The target was an MmcQ/YjbR family DNA-binding protein from Chloroflexota, with this sequence: MVTDGDRAAEEGLAGIRAVLAGFEDVEERLSHGEAAWFVRGGRQVAMFADRHHDDRVAVWIAAPPGVQAALVAARPDRYFRPTYVGPRGWVGAWLDTDCDRDEIGGLLLMAVELARGGRHRRRR

The starting binder was this nanobody: EVQLVESGGGLVQPGRSLTLSCAASGFTISNKYMGWYRQAPGKQRELVAAIIIGYTTYADSVKGRFTISRDNAKNSIYLQMNSLRPEDTALYYCAARWAFSGKVYWGQGTQVTVSS

Structure prediction before any mutation:
């Protein structure tokens, strides 16, 4: 039986993959049992959090200083400070609610650019 | 209806400055991925600068000379272009991206010509 949480996870994951599949240099890996995305030779972009320590479905997204605080302050019903990576400034976005998918997609694009910054500095 | 209207282009001498404006209607820009792109004759369209929330990124060729900004009250983004060079000559486009749907809206562009 497919639950509402199962549907949110399936749809959320498919949406993230669709956004990130457009990047040649972004790879999906399994990290601690969850899908995670990295720039090849660079930094981590995002991590899927399917009922990770709760009954919620979310994506954790790399973010530069200030973005987590701004999003959580403006929409605490949509964004949160995730465990483990939250102290590093990452922002969590819930996917099992009436989320703004295009806004989350934009944050994923931002995270790819952020992760590439380190890669663009390296020589082969 | 989503519309993006650029303005502020023109003919300027090298070393001078211009400010481009892009007024958006039909949506709120505040957390949207917005950007400036440019296309010179015979070249591919390239990203110049992008902004989402307070995060900005720039093409290497314009870093330190160009600044993107956003005014949520006017539903507009701007590109301050300082120390202009002939190689900055291009048609400049404003863009808004709906990443999950894959939709990108473009303005009609504003011409910037840098010539002595």
């Amino acid at each position: 039986m497919v639950t509402d949480g199962d549907r949110a996870a399936e749809e959320g994951l498919a949406g993230i993959r669709a956004v990130l599949a457009g990047f040649e240099d972004v790879e999906e890996r399994l990290s601690h049992g969850e899908a995670a995305w990295f720039v090849r030779g660079g930094r981590q972009v995002a991590m899927f959090a399917d009922r990770h320590h709760d009954d919620r479905v979310a994506v954790w997204i790399a973010a530069p200083p200030g973005v987590q605080a701004a999003l959580v302050a403006a929409r605490p019903d949509r964004y949160f400070r995730p465990t483990y990576v939250g102290p590093r400034g990452w922002v969590g976005a819930w996917l099992d609610t009436d989320c703004d998918r295009d806004e989350i997609g934009g944050l994923l694009l931002m995270a790819v650019e952020l992760a590439r910054g380190g890669r663009h500095r390296r020589r082969r | 209806e989503v519309q993006l209207v650029e303005s502020g282009g023109g003919l300027v001498q090298p070393g001078r400055s211009l400010t481009l404006s892009c007024a958006a209607s039909g949506f709120t820009i505040s957390n949207k991925y917005m950007g400036w792109y440019r296309q010179a004759p015979g070249k591919q369209r390239e990203l110049v600068a992008a902004i989402i929330i307070g995060y900005t990124t720039y093409a290497d060729s314009v870093k330190g000379r160009f600044t993107i900004s956003r005014d949520n009250a006017k539903n507009s983004i701007y590109l301050q272009m300082n120390s202009l060079r002939p190689e900055d000559t291009a048609l400049y486009y404003c863009a808004a991206r709906w990443a999950f749907s894959g939709k990108v809206y473009w303005g009609q562009g504003t011409q910037v010509t840098v010539s002595s």

Every structure and binding outcome here was computed, and none was measured.

Consider first A99Y, in the binder's CDR3, numbering each chain sequentially. Relative to the start, our first parent sequence, predicted affinity was lowered. Ala99 had nestled against the target's Val19, Gly105 and Leu109, whereas tyrosine gave no reliable model of the complex. Presumably the ring was too large for that spot.

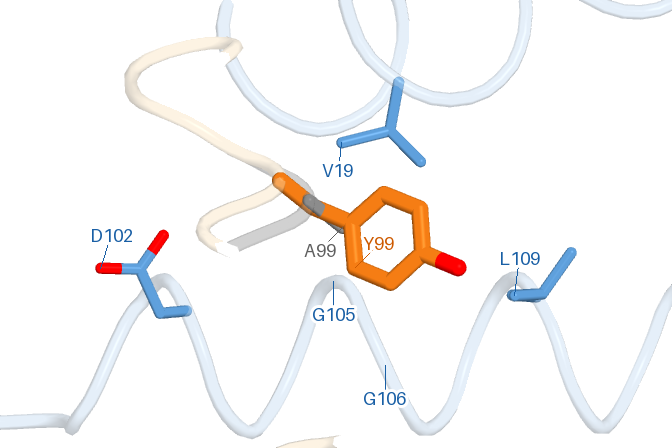
A99Y is shown near target Val19, Gly105 and Leu109, with the old side chain gray, the new one orange and target residues blue. These views use one predicted model apiece and draw its polar contacts as dashes; the text follows the consensus of the predictions, so the two can differ.

It was Y33D, in CDR1, that was evaluated next, and the result was a looser predicted binder than the parent sequence. Tyr33 had rested on the target's Leu109, and with aspartate the binder could not be placed with confidence. A short, charged side chain was probably a poor partner for leucine.

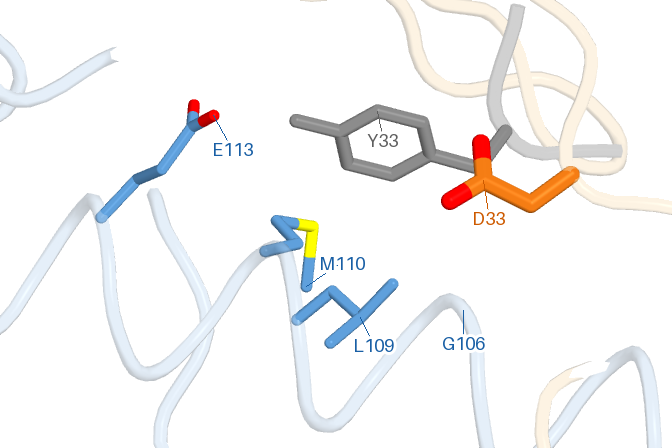
Y33D is shown with target Gly106, Leu109, Met110 and Glu113.

With Y33N made instead, binding was likely to be poorer too. Again no dependable complex emerged. Since asparagine is neutral, the common problem seemed to be the loss of the ring that had covered target Leu109.

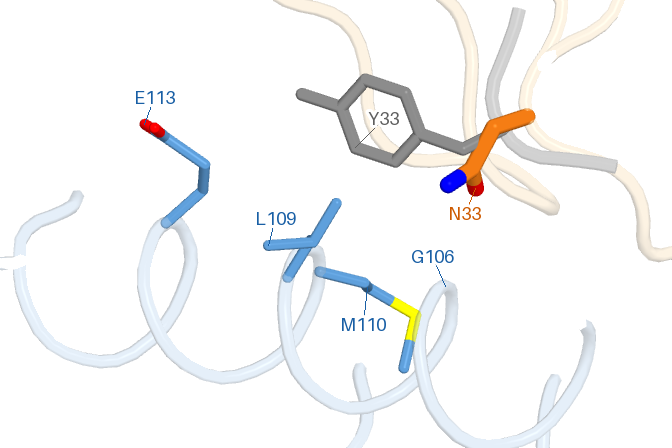
Y33N appears beside target Gly106, Leu109, Met110 and Glu113.

Now consider I53W, in CDR2. Predicted affinity fell below that of the parent sequence. Ile53 had leaned on the target's Leu71, and tryptophan left the binding mode uncertain, perhaps because of its bulk.

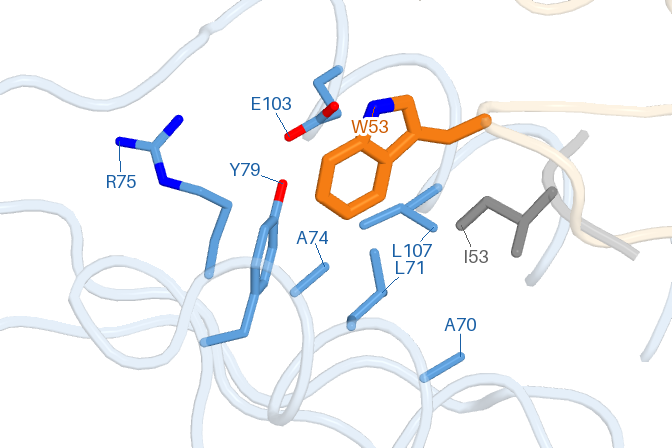
I53W is drawn with target residues including Leu71, Glu103 and Leu107.

The next step evaluated A99G, and it gave a tighter predicted binder. Alanine's contacts with target Val19, Gly105 and Leu109 disappeared, the binder shifted, and the Gly99 backbone hydrogen-bonded to target Asp102. The binder's Lys32 gained a salt bridge to that same aspartate, and its Tyr33 reached target Met110, although its Asn31 lost a hydrogen bond to target Glu103. Glycine's flexibility may have allowed this rearrangement. The variant became the parent sequence.

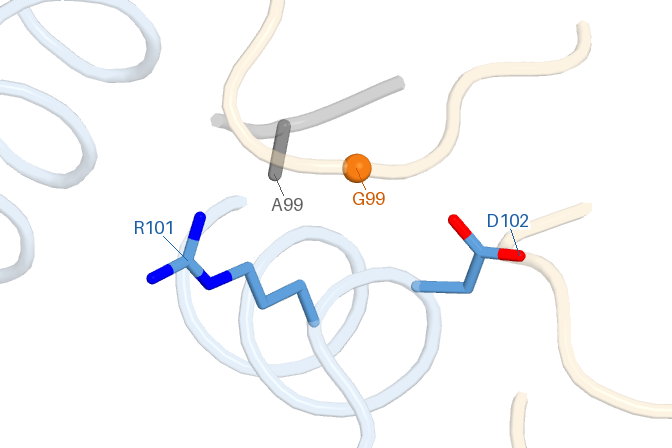
A99G is shown with target Arg101 and Asp102, the old binder overlaid on the new pose.

When Y33N was made in this new background, binding was expected to be poorer. Tyrosine had spanned the target's Gly106, Leu109 and Met110, but asparagine reached only Leu109. Binder Thr57 also left target Met110, and binder Arg97 lost its hydrogen bond to the backbone of target Val19. That helix face apparently suited a broad ring.

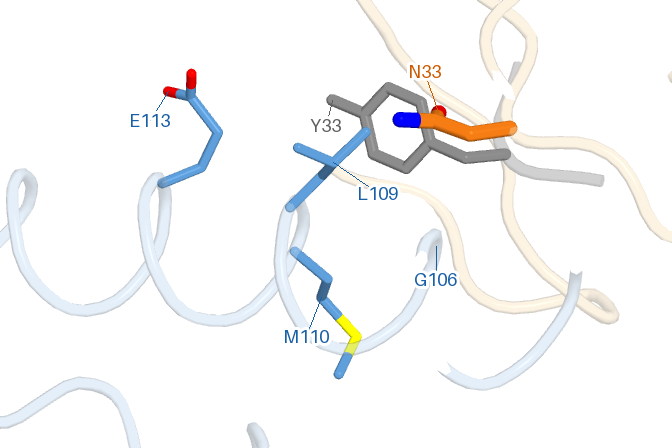
Y33N is seen alongside target Gly106, Leu109, Met110 and Glu113.

Take I51M, in CDR2. Predicted affinity was neither raised nor lowered. Either side chain only grazed the target's Met110, so there was probably little to gain. Binder Phe100 lost contact with target Val19 at no evident cost, and the parent sequence stayed.

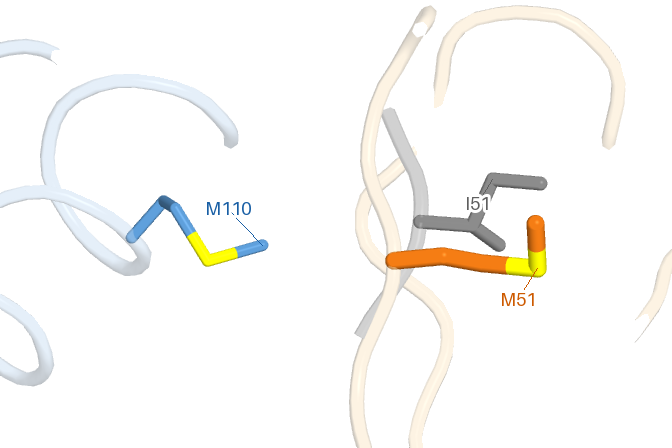
I51M is shown with target Met110.

It was Y33P that came next, and this binder was modelled as looser than the parent sequence. Proline kept the contact with target Gly106 but gave up Leu109 and Met110. In the binder's CDR3, Arg97 and Phe100 lost their links to target Val19, and Trp98 came away from target Asp102. Proline lacks tyrosine's reach and constrains the backbone, and either could have mattered.

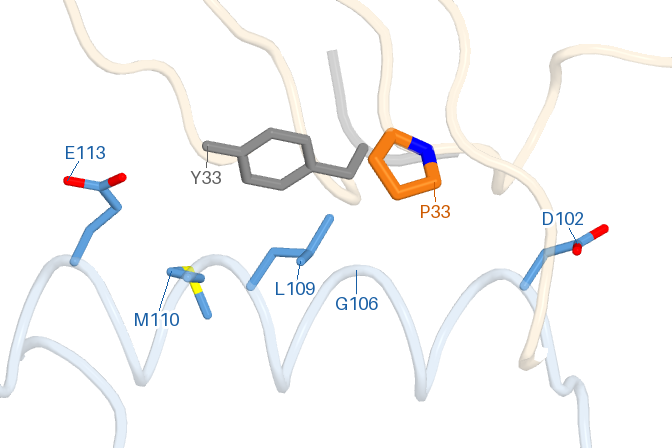
Y33P appears with target Asp102, Gly106, Leu109, Met110 and Glu113.

With N31T, in CDR1, binding was likely to be comparable. Asn31 had hydrogen-bonded to the target's Asp100, while threonine bonded to its Glu103 in a shifted pose. Binder Lys32 switched its salt bridge from target Asp102 to Asp100, and binder Tyr33 and Ile53 slipped off target Met110 and Glu103, respectively. This acidic patch seemed to offer interchangeable partners. The edit was not kept.

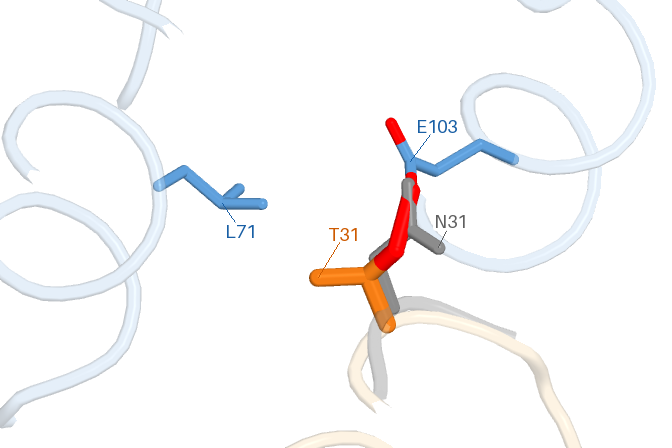
N31T is shown with target Leu71 and Glu103, the old binder overlaid on the new pose.

Consider G102W, in the binder's CDR3. Relative to the parent sequence, predicted affinity was raised. Glycine had scarcely reached the target's Ala18. Tryptophan hydrogen-bonded to that residue's backbone and lay against target Gly22 and Phe23. An indole offers both a flat surface and a hydrogen-bond donor, which plausibly outweighed the lost bond between binder Arg97 and target Val19. The edit joined A99G in the parent sequence.

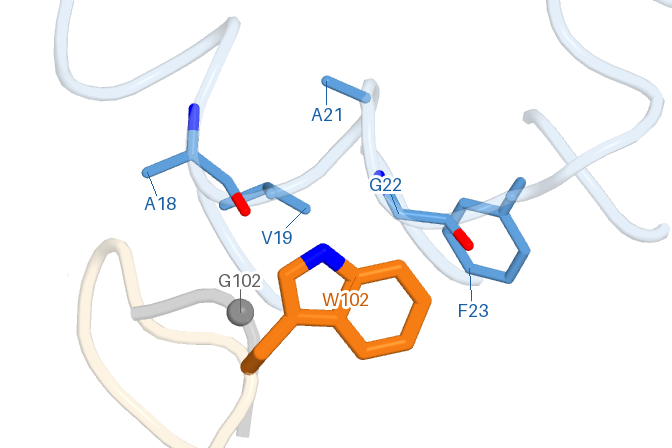
G102W is drawn with target Ala18, Val19, Ala21, Gly22 and Phe23.

The edit evaluated next was I53L, and the resulting binder was predicted to be far tighter. Isoleucine had touched the target's Leu71, Glu103 and Leu107. Leucine kept only Glu103, and binder Tyr55 lost target Pro64 and Met110. These losses did not explain the gain, though moving the side chain's branch away from the backbone may have eased strain. This edit was also carried forward.

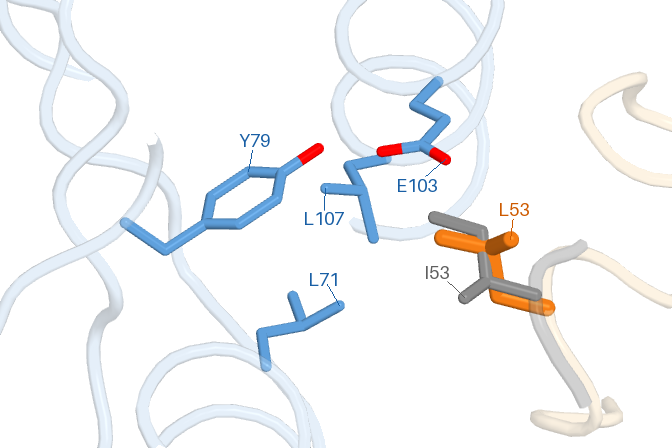
I53L appears with target Leu71, Tyr79, Glu103 and Leu107.

When K32F was made in CDR1, binding was expected to be far poorer. Lys32 had lain against target Asp102 and formed a salt bridge with it, whereas phenylalanine yielded no trustworthy complex. The likely cause was the loss of a positive charge facing an acidic surface.

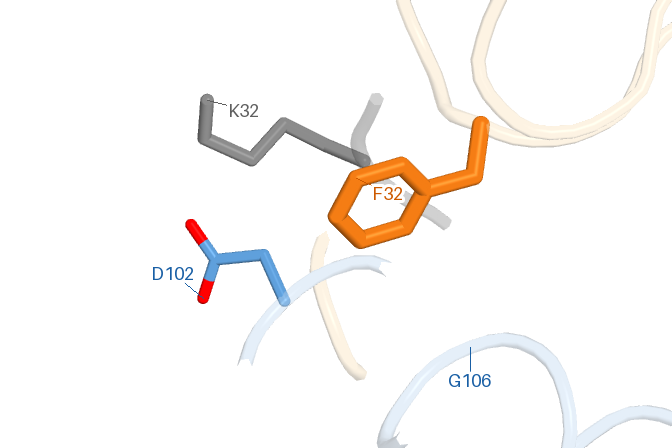
K32F is shown beside target Asp102 and Gly106.

Now take W102L. Predicted affinity stayed about level with the parent sequence, which was retained. There, binder Trp102 now rested on target Ala21 and Gly22. Leucine held only Ala21, while binder Tyr55 regained target Met110. So the indole itself appeared dispensable when another sizeable hydrophobic group stood in.

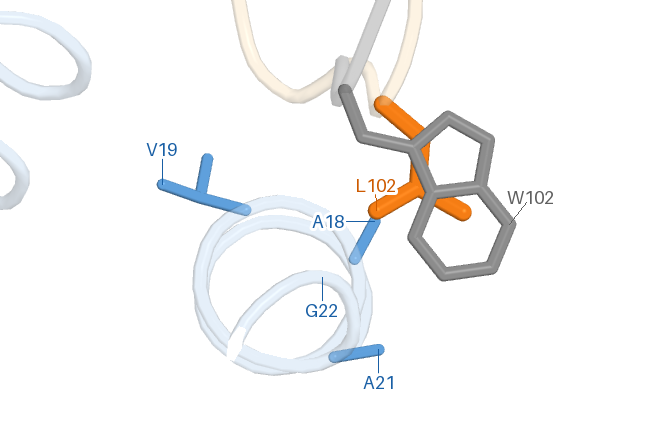
W102L is seen with target Ala18, Val19, Ala21 and Gly22.

It was G99D that the following step tested, and this binder was modelled as about as tight as the parent sequence. Aspartate preserved the backbone hydrogen bond to target Asp102 and added a salt bridge to target Arg101, but it also sat near the negative charge of Asp102. Attraction and repulsion may have cancelled. Binder Tyr55 also picked up target Pro64 and Met110, but the edit was not kept.

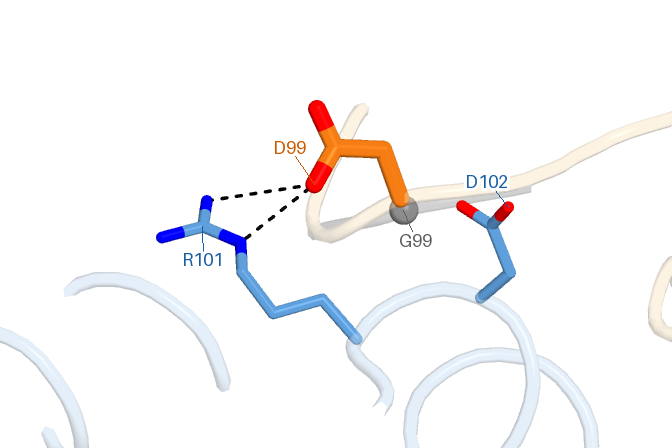
G99D is drawn with target Arg101 and Asp102.

With L53F, binding was likely to be far poorer. Where leucine had touched only target Glu103, phenylalanine added Leu71 and Leu107, and binder Tyr55 gained target Pro64. Once again, broader contact at this position did not track the outcome. Possibly the rigid ring fitted awkwardly between the target's helices.

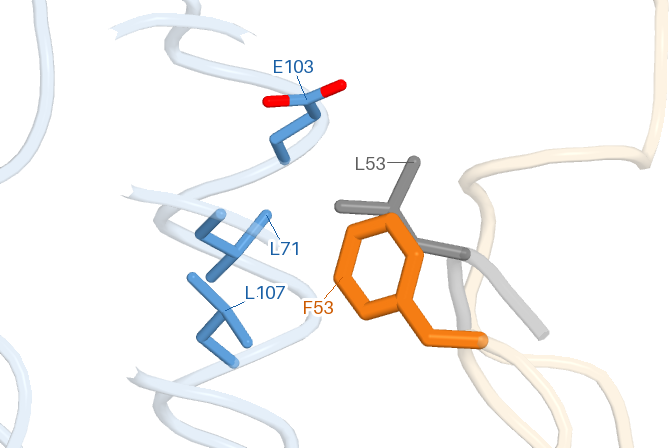
L53F appears with target Leu71, Glu103 and Leu107.

Consider L53Y at the same position. Predicted affinity dropped far below that of the parent sequence. Leucine had sat against target Glu103, but with tyrosine no convincing arrangement was found. Together with tryptophan and phenylalanine, this suggested a site ill suited to aromatic rings.

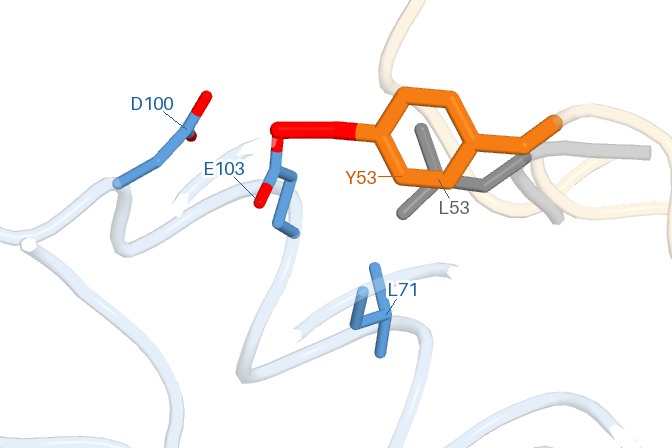
L53Y is shown near target Leu71, Asp100 and Glu103.

Then it was A50Y, in CDR2, that was evaluated, giving a much looser predicted binder. Ala50 had only brushed the target's Met110. Tyrosine reached target Glu113, but binder Tyr33 lost target Gly106 and binder Thr57 lost target Met110. The added bulk may have propped these neighbours away from the helix.

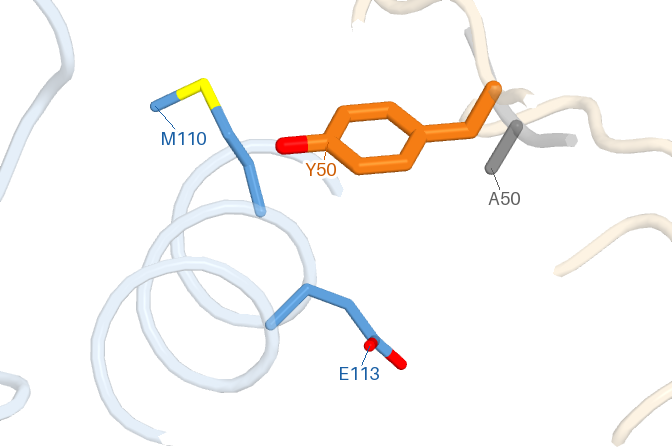
A50Y is drawn beside target Met110 and Glu113.

When Y55I was made, also in CDR2, binding was expected to be comparable. Tyr55 had rested on the target's Val67, and isoleucine kept that contact and added Met110. Either hydrophobic side chain seemed to serve, and the parent sequence was unchanged.

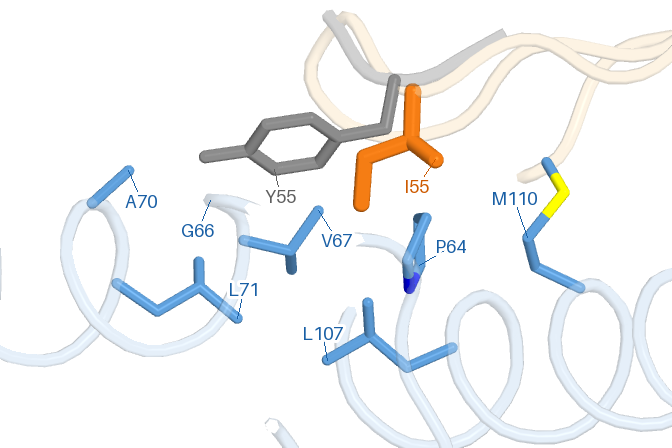
Y55I is shown with target residues including Pro64, Val67 and Met110.

The best design therefore carried I53L, A99G and G102W. Its interface was modelled with confidence, and it was predicted to bind far better than the start.

This was its sequence: EVQLVESGGGLVQPGRSLTLSCAASGFTISNKYMGWYRQAPGKQRELVAAIILGYTTYADSVKGRFTISRDNAKNSIYLQMNSLRPEDTALYYCAARWGFSWKVYWGQGTQVTVSS

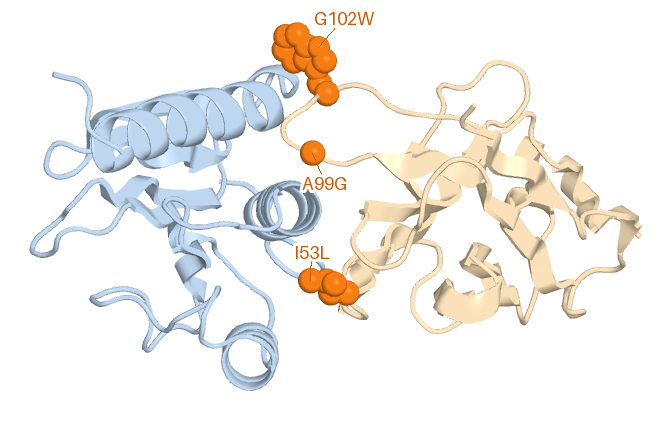
The whole final complex is shown with the target pale blue, the binder pale orange and the side chains that differ from the start as orange spheres.

So what did this target want from a binder? The predictions favored hydrophobic cover for its helix face at Gly106, Leu109 and Met110. The binder's Tyr33 supplied this with help from Ile52, Thr57 and Arg97, while its Phe100, never edited, lay against target Gly15, Val19, Arg101, Ile104 and Gly105. At the target's acidic Asp100, Asp102 and Glu103, they favored polar partners on the binder: a positive Lys32, asparagine or threonine at 31, and a backbone hydrogen bond from 99, which glycine or aspartate could provide. They also favored leucine in particular at binder position 53 and a sizeable hydrophobic residue at 102, with some freedom at 51 and 55.

By the same predictions, the things to avoid in the binder were aromatic rings at 50, 53 or 99, a short polar residue or proline at 33, and trading the charge at 32 for a hydrophobic ring.